The starting design was a helical minibinder that lay with its second and third helices against an oxidoreductase from Baoshanvirus.

Target sequence: MEELKSLKEVEVEKDSQDNLILFISQNNCGKCTVLEFGIPSYMDALELDIPVAHINIDDLEEGRELAEDYYELTSTPTLIAYKKGEQVGRQNSVEGIQQLDALVKDLGISLS

Starting binder: DEDDDYDELFDEIEELKEELKELEKDDSPEDIDGLFRLITKLFQQVKEITDNKEIRKEFIEPLQEVFKPFIKIYVRLRRKD

A model of the two together, with the target as the first chain:
Amino acid sequence: MEELKSLKEVEVEKDSQDNLILFISQNNCGKCTVLEFGIPSYMDALELDIPVAHINIDDLEEGRELAEDYYELTSTPTLIAYKKGEQVGRQNSVEGIQQLDALVKDLGISLS
Amino acid sequence: DEDDDYDELFDEIEELKEELKELEKDDSPEDIDGLFRLITKLFQQVKEITDNKEIRKEFIEPLQEVFKPFIKIYVRLRRKD
């Protein structure tokens, strides 16, 4: 899981990867902690190597308000799936692995 | 004090391992969401109990090793439908 500090880095990563999952978090978010550890566990358990970028909107160079506007955030954690830079799925108010698995389906990735 | 808290957290992780073994015997577990909530609470407790990265690693890695088999079961069951 790649830790990014700016929206510019996210856009570069989006354009460089065929598949990307963006994990958006904030401070003092218990469910964000679930995904911080759960996403690597999910990928390892299912033998998937889908690139995942993580941003914490409280640590972004551009500031929290710009990130909230840019992604139209209503909640955290939020997961967004991109295929060739184009959004193909999004999950707001993620509570667990169920929503991550739904995005992997949205990417069209089969489990072995 | 802090060592007692770490022992309690380690014991909870070992109990979770035993619950996972029983879950593996049940093709249609009724409380799979309850186990996800328990695992979630344990990850949060590790992060809250210490700021020391080496100590966190000692608890996080066993939790992830328990979580991985559970994820396999969970995804297979949910995708059957």
């Amino acid at each position: 899981m790649e830790e990014l500090k700016s929206l510019k880095e996210v856009e570069v990563e989006k354009d460089s990867q065929d598949n990307l999952i963006l994990f958006i978090s904030q401070n003092n978010c218990g469910k964000c902690t679930v995904l911080e550890f759960g996403i690597p566990s999910y990928m390892d358990a299912l033998e998937l190597d889908i690139p995942v970028a993580h941003i914490n909107i409280d640590d972004l160079e551009e500031g929290r308000e710009l990130a909230e506007d840019y992604y139209e955030l209503t909640s955290t954690p939020t997961l967004i799936a991109y295929k060739k830079g184009e959004q193909v799925g999004r999950q707001n108010s993620v509570e667990g692995i169920q929503q991550l698995d739904a995005l992997v389906k949205d990417l069209g990735i089969s489990l072995s | 004090d802090e060592d007692d808290d770490y022992d309690e957290l380690f014991d909870e992780i070992e109990e979770l391992k035993e619950e996972l073994k029983e879950l593996e015997k049940d093709d249609s577990p009724e409380d799979i969401d309850g186990l996800f909530r328990l695992i979630t609470k344990l990850f949060q407790q590790v992060k809250e109990i210490t700021d020391n990265k080496e100590i966190r690693k000692e608890f996080i890695e066993p939790l992830q090793e328990v979580f991985k088999p559970f994820i396999k079961i969970y995804v297979r069951l949910r995708r059957k439908d």

The binder's Phe36, Phe43, Phe67 and Ile71 covered a largely hydrophobic surface that included the target's Phe37, Tyr42 and Ile97. Around them, its Lys47, Lys68 and Arg79 paired with the target's Glu36, Asp44 and Asp101, respectively. Every structure here, and every gain, loss or tie, was computed rather than measured. Each variant was built on the template, meaning the best design so far.

The first replacement was tyrosine 74 to phenylalanine, on the third helix, where the tyrosine had packed against and hydrogen-bonded to the target's Gln98. By the model's reckoning, the variant was about as good a binder as the template, which stayed. The phenyl ring lay against the target's Ile97 and Gln98, so packing apparently sufficed in this pose.

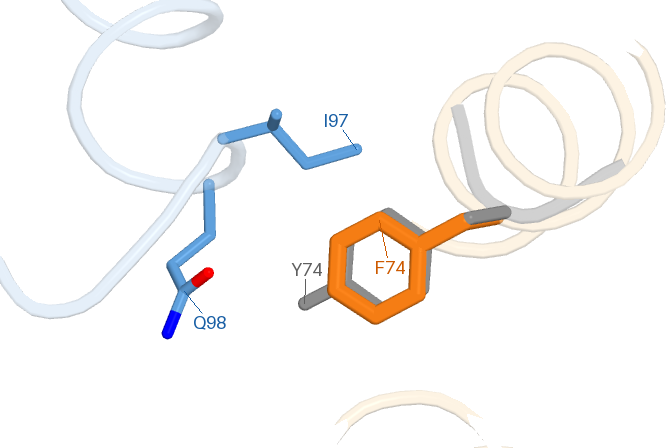
Tyrosine 74 to phenylalanine beside the target's Ile97 and Gln98, with the old side chain gray, the new one orange and target residues blue. These views use one predicted model apiece and draw its polar contacts as dashes; the text follows the consensus of the predictions, so the two can differ.

Next came aspartate 33 to glutamine, glutamine 44 to tyrosine, phenylalanine 67 to leucine and lysine 68 to tryptophan. On the target, Asp33 had grazed Gln98, Gln44 had met Gly30, Phe67 had covered Gly38, Ser41 and Ile97, and Lys68 had reached Ser41, Asp44 and Ala45. Once these were made, the predicted interaction was severely undermined. No reliable pose emerged, and no single replacement could be blamed.

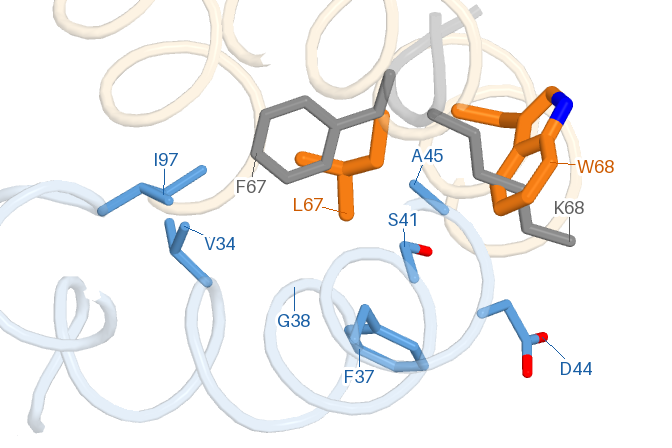
Lysine 68 to tryptophan and phenylalanine 67 to leucine, near the target's Phe37, Ser41, Asp44 and Ile97.

Another variant combined phenylalanine 36 to valine, lysine 47 to glutamine, phenylalanine 67 to asparagine and arginine 79 to glutamine. Both rings had touched the target's Ile97, and both basic residues had formed salt bridges. This variant was predicted to bind less strongly than the template. Its placement was uncertain, perhaps because packing and charge pairing were removed together.

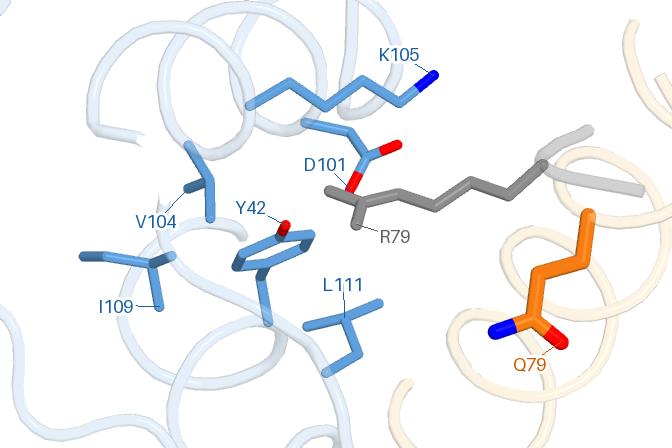
Arginine 79 to glutamine, laid onto the earlier pose near the target's Asp101, Lys105 and Leu111.

The binder was then altered by tyrosine 74 to threonine, again at the contact with the target's Gln98. Its modelled grip was thereby greatly loosened, with no dependable pose. Since phenylalanine had been tolerated, the short threonine presumably lacked the reach and surface of a ring.

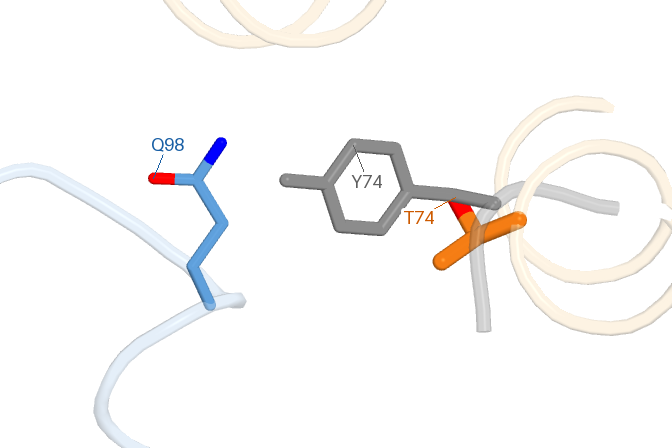
Tyrosine 74 to threonine, laid onto the earlier pose beside the target's Gln98.

Phenylalanine 36 to glutamine changed a second-helix residue that rested on the target's Ile97. Given this replacement, the variant was expected to fall far short of the template. It could not be placed with confidence, suggesting that this arrangement of the helices depended on the ring's hydrophobic contact.

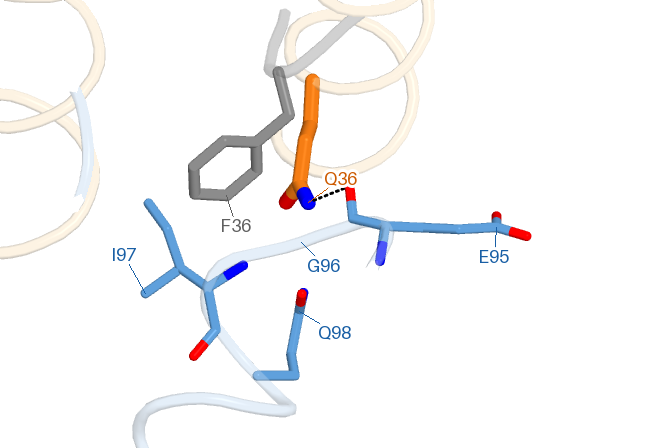
Phenylalanine 36 to glutamine near the target's Glu95, Gly96, Ile97 and Gln98.

The following variant carried aspartate 33 to isoleucine, threonine 40 to alanine, lysine 47 to histidine and phenylalanine 67 to leucine. On the target, Asp33 had brushed Gln98, Thr40 had met Val34, Lys47 had engaged Thr33 and Glu36, and Phe67 had spanned Gly38, Ser41 and Ile97. One would have expected it to bind more tightly, and it became the template.

The pose shifted. Ala40 now met the target's Lys31, His47 touched its Asn28 and hydrogen-bonded to its Thr33, and Leu67 settled on its Val34, Phe37 and Gly38. Ile33 remained peripheral, and Lys68 lost its salt bridge. Smaller side chains may have let the helices reseat, though none could be credited individually.

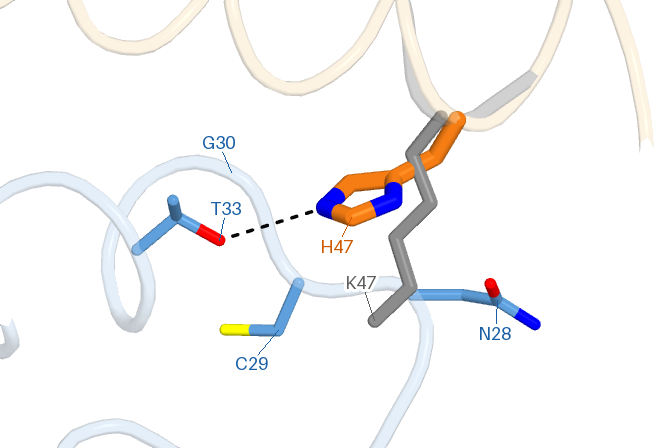
Lysine 47 to histidine near the target's Asn28, Cys29, Gly30 and Thr33, with the old binder laid onto the new pose.

Arginine 79 to alanine shortened a residue that now only skimmed the target's Ala45 and Ser112. The model reckoned this variant about the equal of the template, which was retained. Alanine made no lasting contact, and the arginine had apparently contributed little since the shift.

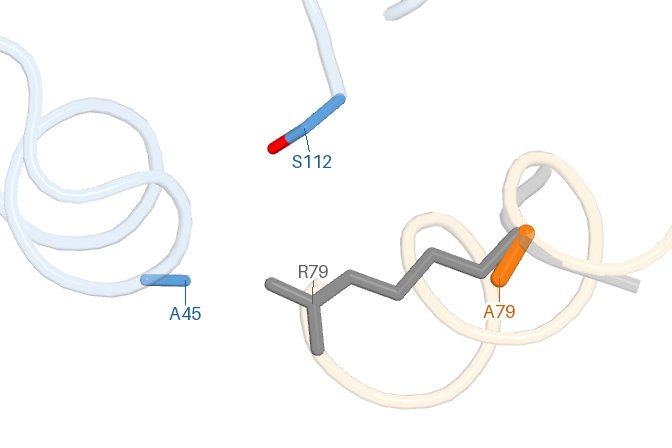
Arginine 79 to alanine near the target's Ala45 and Ser112.

Histidine 47 to arginine changed the side chain lying against the target's Asn28 and Thr33. Once it was made, the computed interaction was weakened. Arginine kept the hydrogen bond to Thr33 but not the packing on Asn28, and the binder's Phe43 left the target's Gly30. A compact ring seemed to fit this corner better than a long, flexible chain.

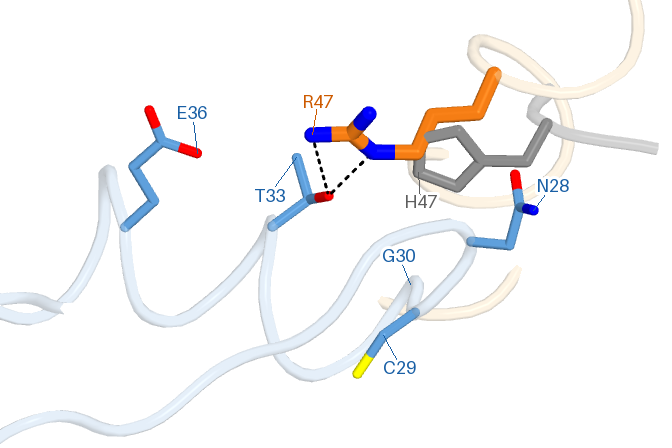
Histidine 47 to arginine near the target's Asn28, Gly30, Thr33 and Glu36.

Glutamine 44 to aspartate concerned a residue that hydrogen-bonded to the target's backbone at Asn28 and Gly30. The variant was predicted to bind more strongly, and it was carried forward. Aspartate kept only the bond to Gly30, while the binder's Phe36 gained the target's Lys31. Gly30 lay at the start of a helix, where exposed backbone amides often welcome a carboxylate, which may explain the gain.

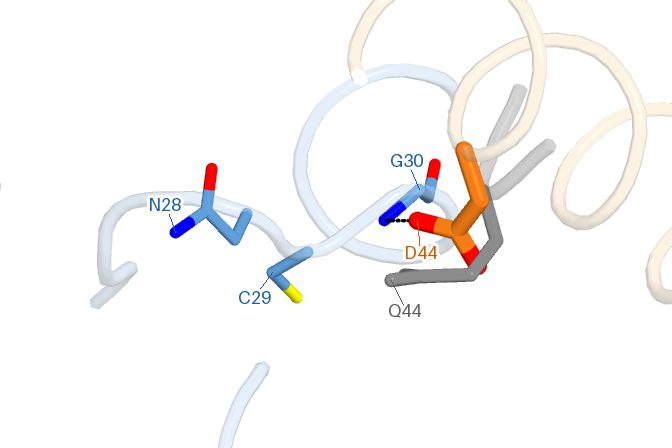
Glutamine 44 to aspartate beside the target's Asn28, Cys29 and Gly30.

The third helix was next altered by glutamine 64 to lysine, at a contact with the target's Phe37. The predicted grip tightened, making this the template. Lysine lay on the same ring, and the binder's Phe36 lost the target's Ile97. A positive charge can favor an aromatic face, but the contacts did not explain the improvement.

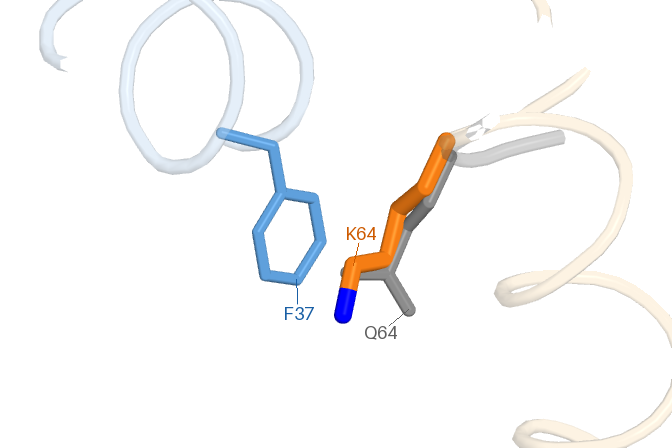
Glutamine 64 to lysine beside the target's Phe37.

Phenylalanine 36 to isoleucine, phenylalanine 43 to tryptophan, lysine 68 to arginine and tyrosine 74 to tryptophan came together. On the target, Phe36 had reached from Lys31 and Val34 to Gly96, Phe43 had covered Gly30, Thr33 and Val34, Lys68 had grazed Ser41, and Tyr74 had hydrogen-bonded to Asp101. The variant was expected to bind far less well than the template. No convincing pose was found; reshaping several fitted aromatics at once may have been too much.

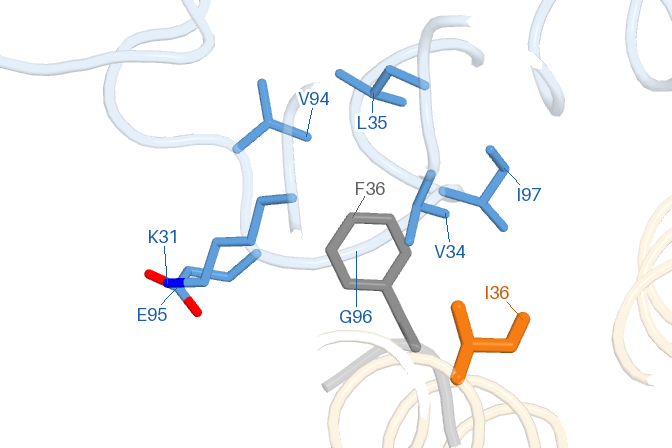
Phenylalanine 36 to isoleucine, laid onto the earlier pose near the target's Lys31, Val34, Glu95 and Gly96.

Lysine 68 to tyrosine revisited that faint contact with the target's Ser41. Tighter binding was to be expected of this variant, and it took over as template. Tyrosine packed on the target's Phe37 and Ser41, and the binder's Phe36 regained the target's Ile97. The ring plausibly covered surface that lysine had left unused.

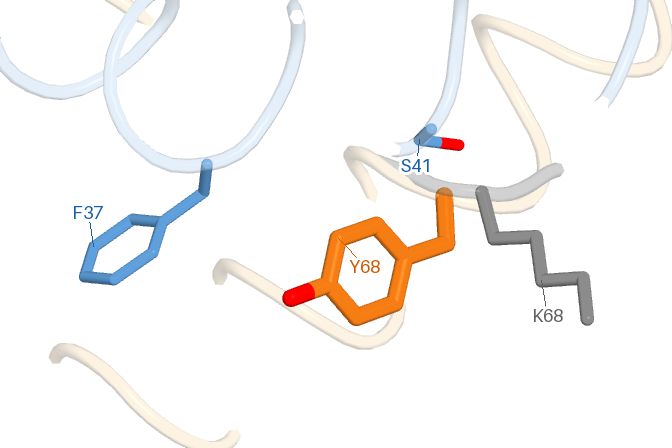
Lysine 68 to tyrosine beside the target's Phe37 and Ser41.

Proline 29 to methionine was paired with isoleucine 60 to phenylalanine. The proline had no regular partner on the target, whereas the isoleucine touched its Phe37. By the model's reckoning this was a stronger binder, and both replacements were kept. Met29 stayed clear of the interface, Phe60 spanned the target's Thr33 and Phe37, and the binder's Phe43 also reached Phe37. Added aromatic packing was the likelier cause, although neither change was tested alone.

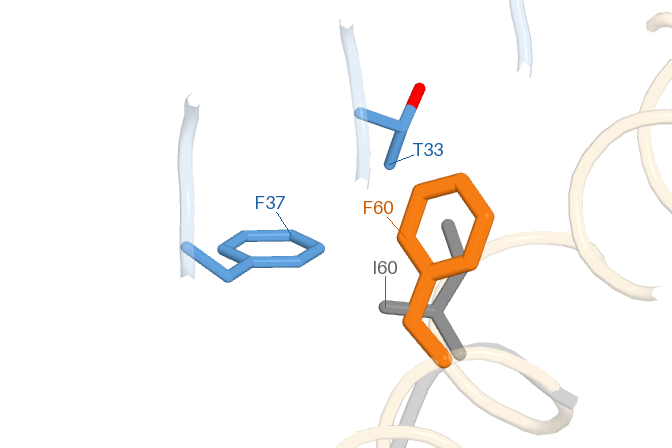
Isoleucine 60 to phenylalanine beside the target's Thr33 and Phe37.

Tyrosine 74 to phenylalanine then returned, the tyrosine now packing on the target's Ile97, Gln98 and Asp101 and hydrogen-bonding to Asp101. Once it was made, the modelled interaction was badly undermined. Phenylalanine held no stable contact. The hydroxyl, dispensable in the starting pose, now appeared to anchor the ring through Asp101.

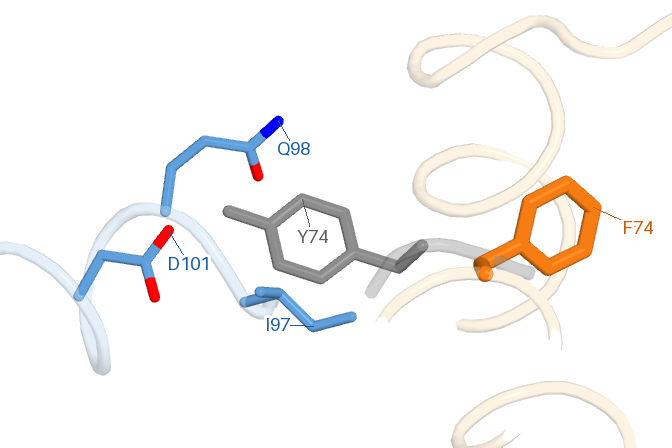
Tyrosine 74 to phenylalanine near the target's Ile97, Gln98 and Asp101.

Arginine 78 to alanine removed a side chain that formed a salt bridge with the target's Asp101 and lay against its Leu46 and Leu111. The variant was predicted to bind much less strongly, and its pose was unresolved. Unlike neighboring Arg79, this arginine seemed to secure the end of the helix, supplying both charge and packing.

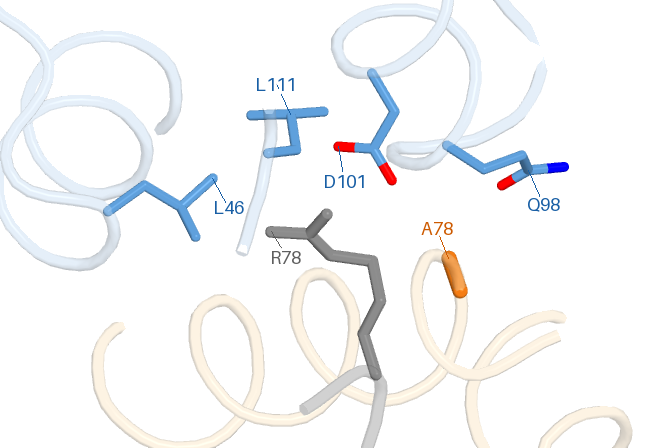
Arginine 78 to alanine, laid onto the earlier pose near the target's Leu46, Asp101 and Leu111.

The binder was altered again by phenylalanine 36 to glutamine, the ring now lying between the target's Lys31, Val34 and Leu35 and its Val94 to Ile97 stretch. The predicted grip stayed about as it was, and the template stood. Glutamine packed on the target's Val34 and Gly96 and hydrogen-bonded to its Ile97 backbone and Gln98. In this pose, unlike the first, polar bonds apparently repaid the lost packing.

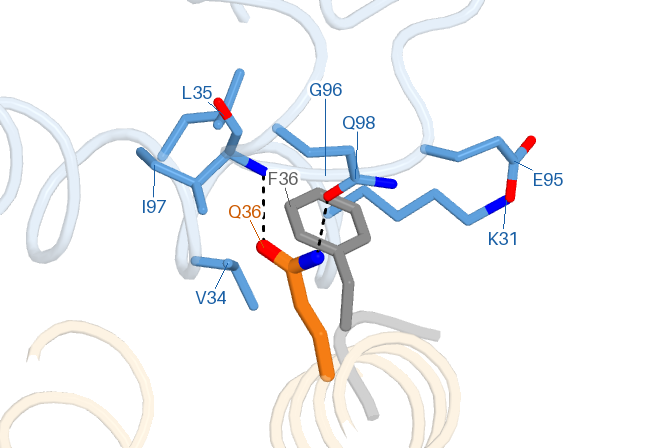
Phenylalanine 36 to glutamine near the target's Val34, Gly96, Ile97 and Gln98.

Alanine 40 to arginine lengthened the residue facing the target's Lys31. Given this change, the variant was expected to fall well below the template. Arginine reached the target's Val34 and hydrogen-bonded to its Glu95 backbone, but brought a positive charge close to Lys31, and the binder's Arg37 lost its salt bridge to Glu95. Repulsion and crowding probably outweighed the new contacts.

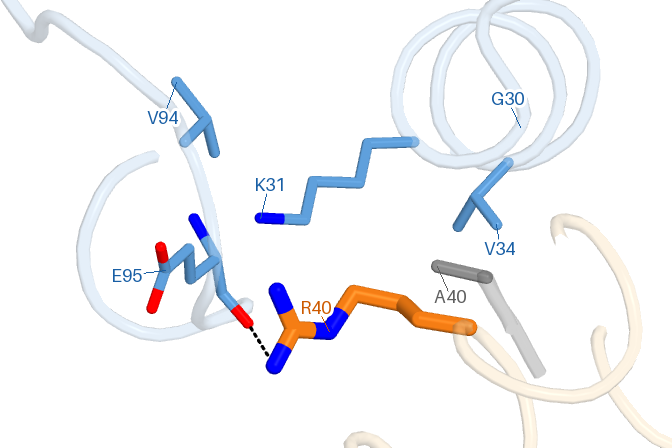
Alanine 40 to arginine near the target's Lys31, Val34 and Glu95.

Isoleucine 33 to methionine, glycine 34 to glutamate and phenylalanine 36 to glutamine were then combined. Ile33 had packed on the target's Gln98, Gly34 had lacked a steady partner, and Phe36 had filled the space between the target's Val34 and Ile97. One would have expected this variant to bind more tightly than the template, which it replaced. Met33 stayed on the target's Gln98, Gln36 made the same hydrogen bonds as before, and Glu34 formed no persistent contact. Since glutamine alone had been neutral, the gain presumably involved the other replacements, perhaps glutamate steadying the helix better than glycine.

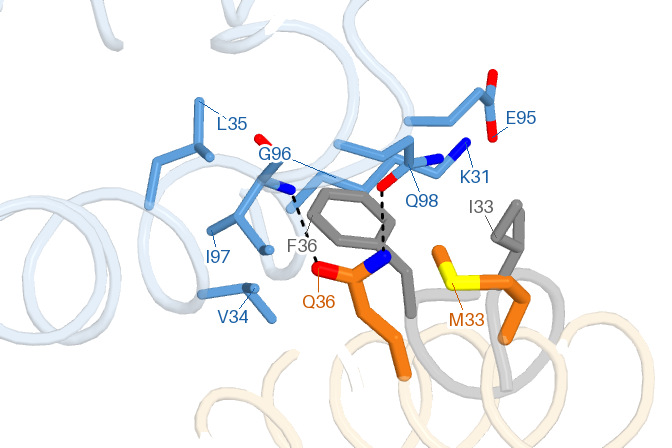
Phenylalanine 36 to glutamine and isoleucine 33 to methionine, near the target's Val34, Gly96, Ile97 and Gln98.

That design was the best overall, with a confidently modelled interface and far stronger predicted binding than the start.

Final binder: DEDDDYDELFDEIEELKEELKELEKDDSMEDIMELQRLIAKLFDQVHEITDNKEIRKEFFEPLKEVLYPFIKIYVRLRRKD

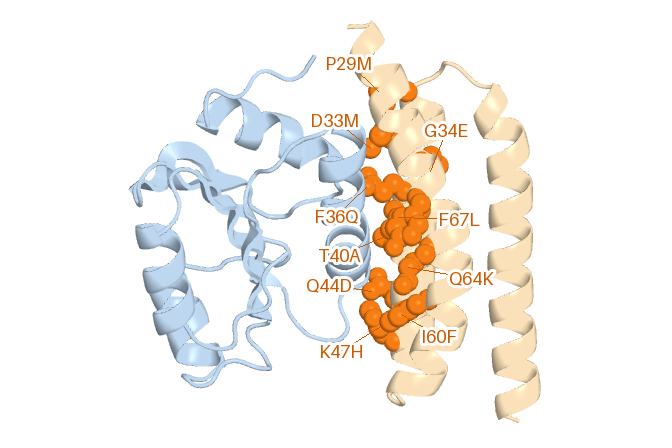
The final complex, with the target pale blue, the binder pale orange and side chains differing from the start as orange spheres.

Taken together, the predictions favored enclosing the target's Phe37 with aromatic and aliphatic side chains, here the binder's Phe43, Phe60, Lys64, Leu67 and Tyr68, with Ile71 and Val75 continuing along the same target helix. At one end they preferred a short carboxylate at binder position 44 for the target's Gly30 backbone, and histidine over arginine at 47. At the other they called for Tyr74 and Arg78 on the target's Asp101. Binder position 36 accepted either a ring or a hydrogen-bonding glutamine, but glutamine only in the shifted pose. They argued against a bulky positive residue at 40, opposite the target's Lys31, against trimming positions 74 or 78, and against assuming that a replacement tolerated in one pose would be tolerated in another.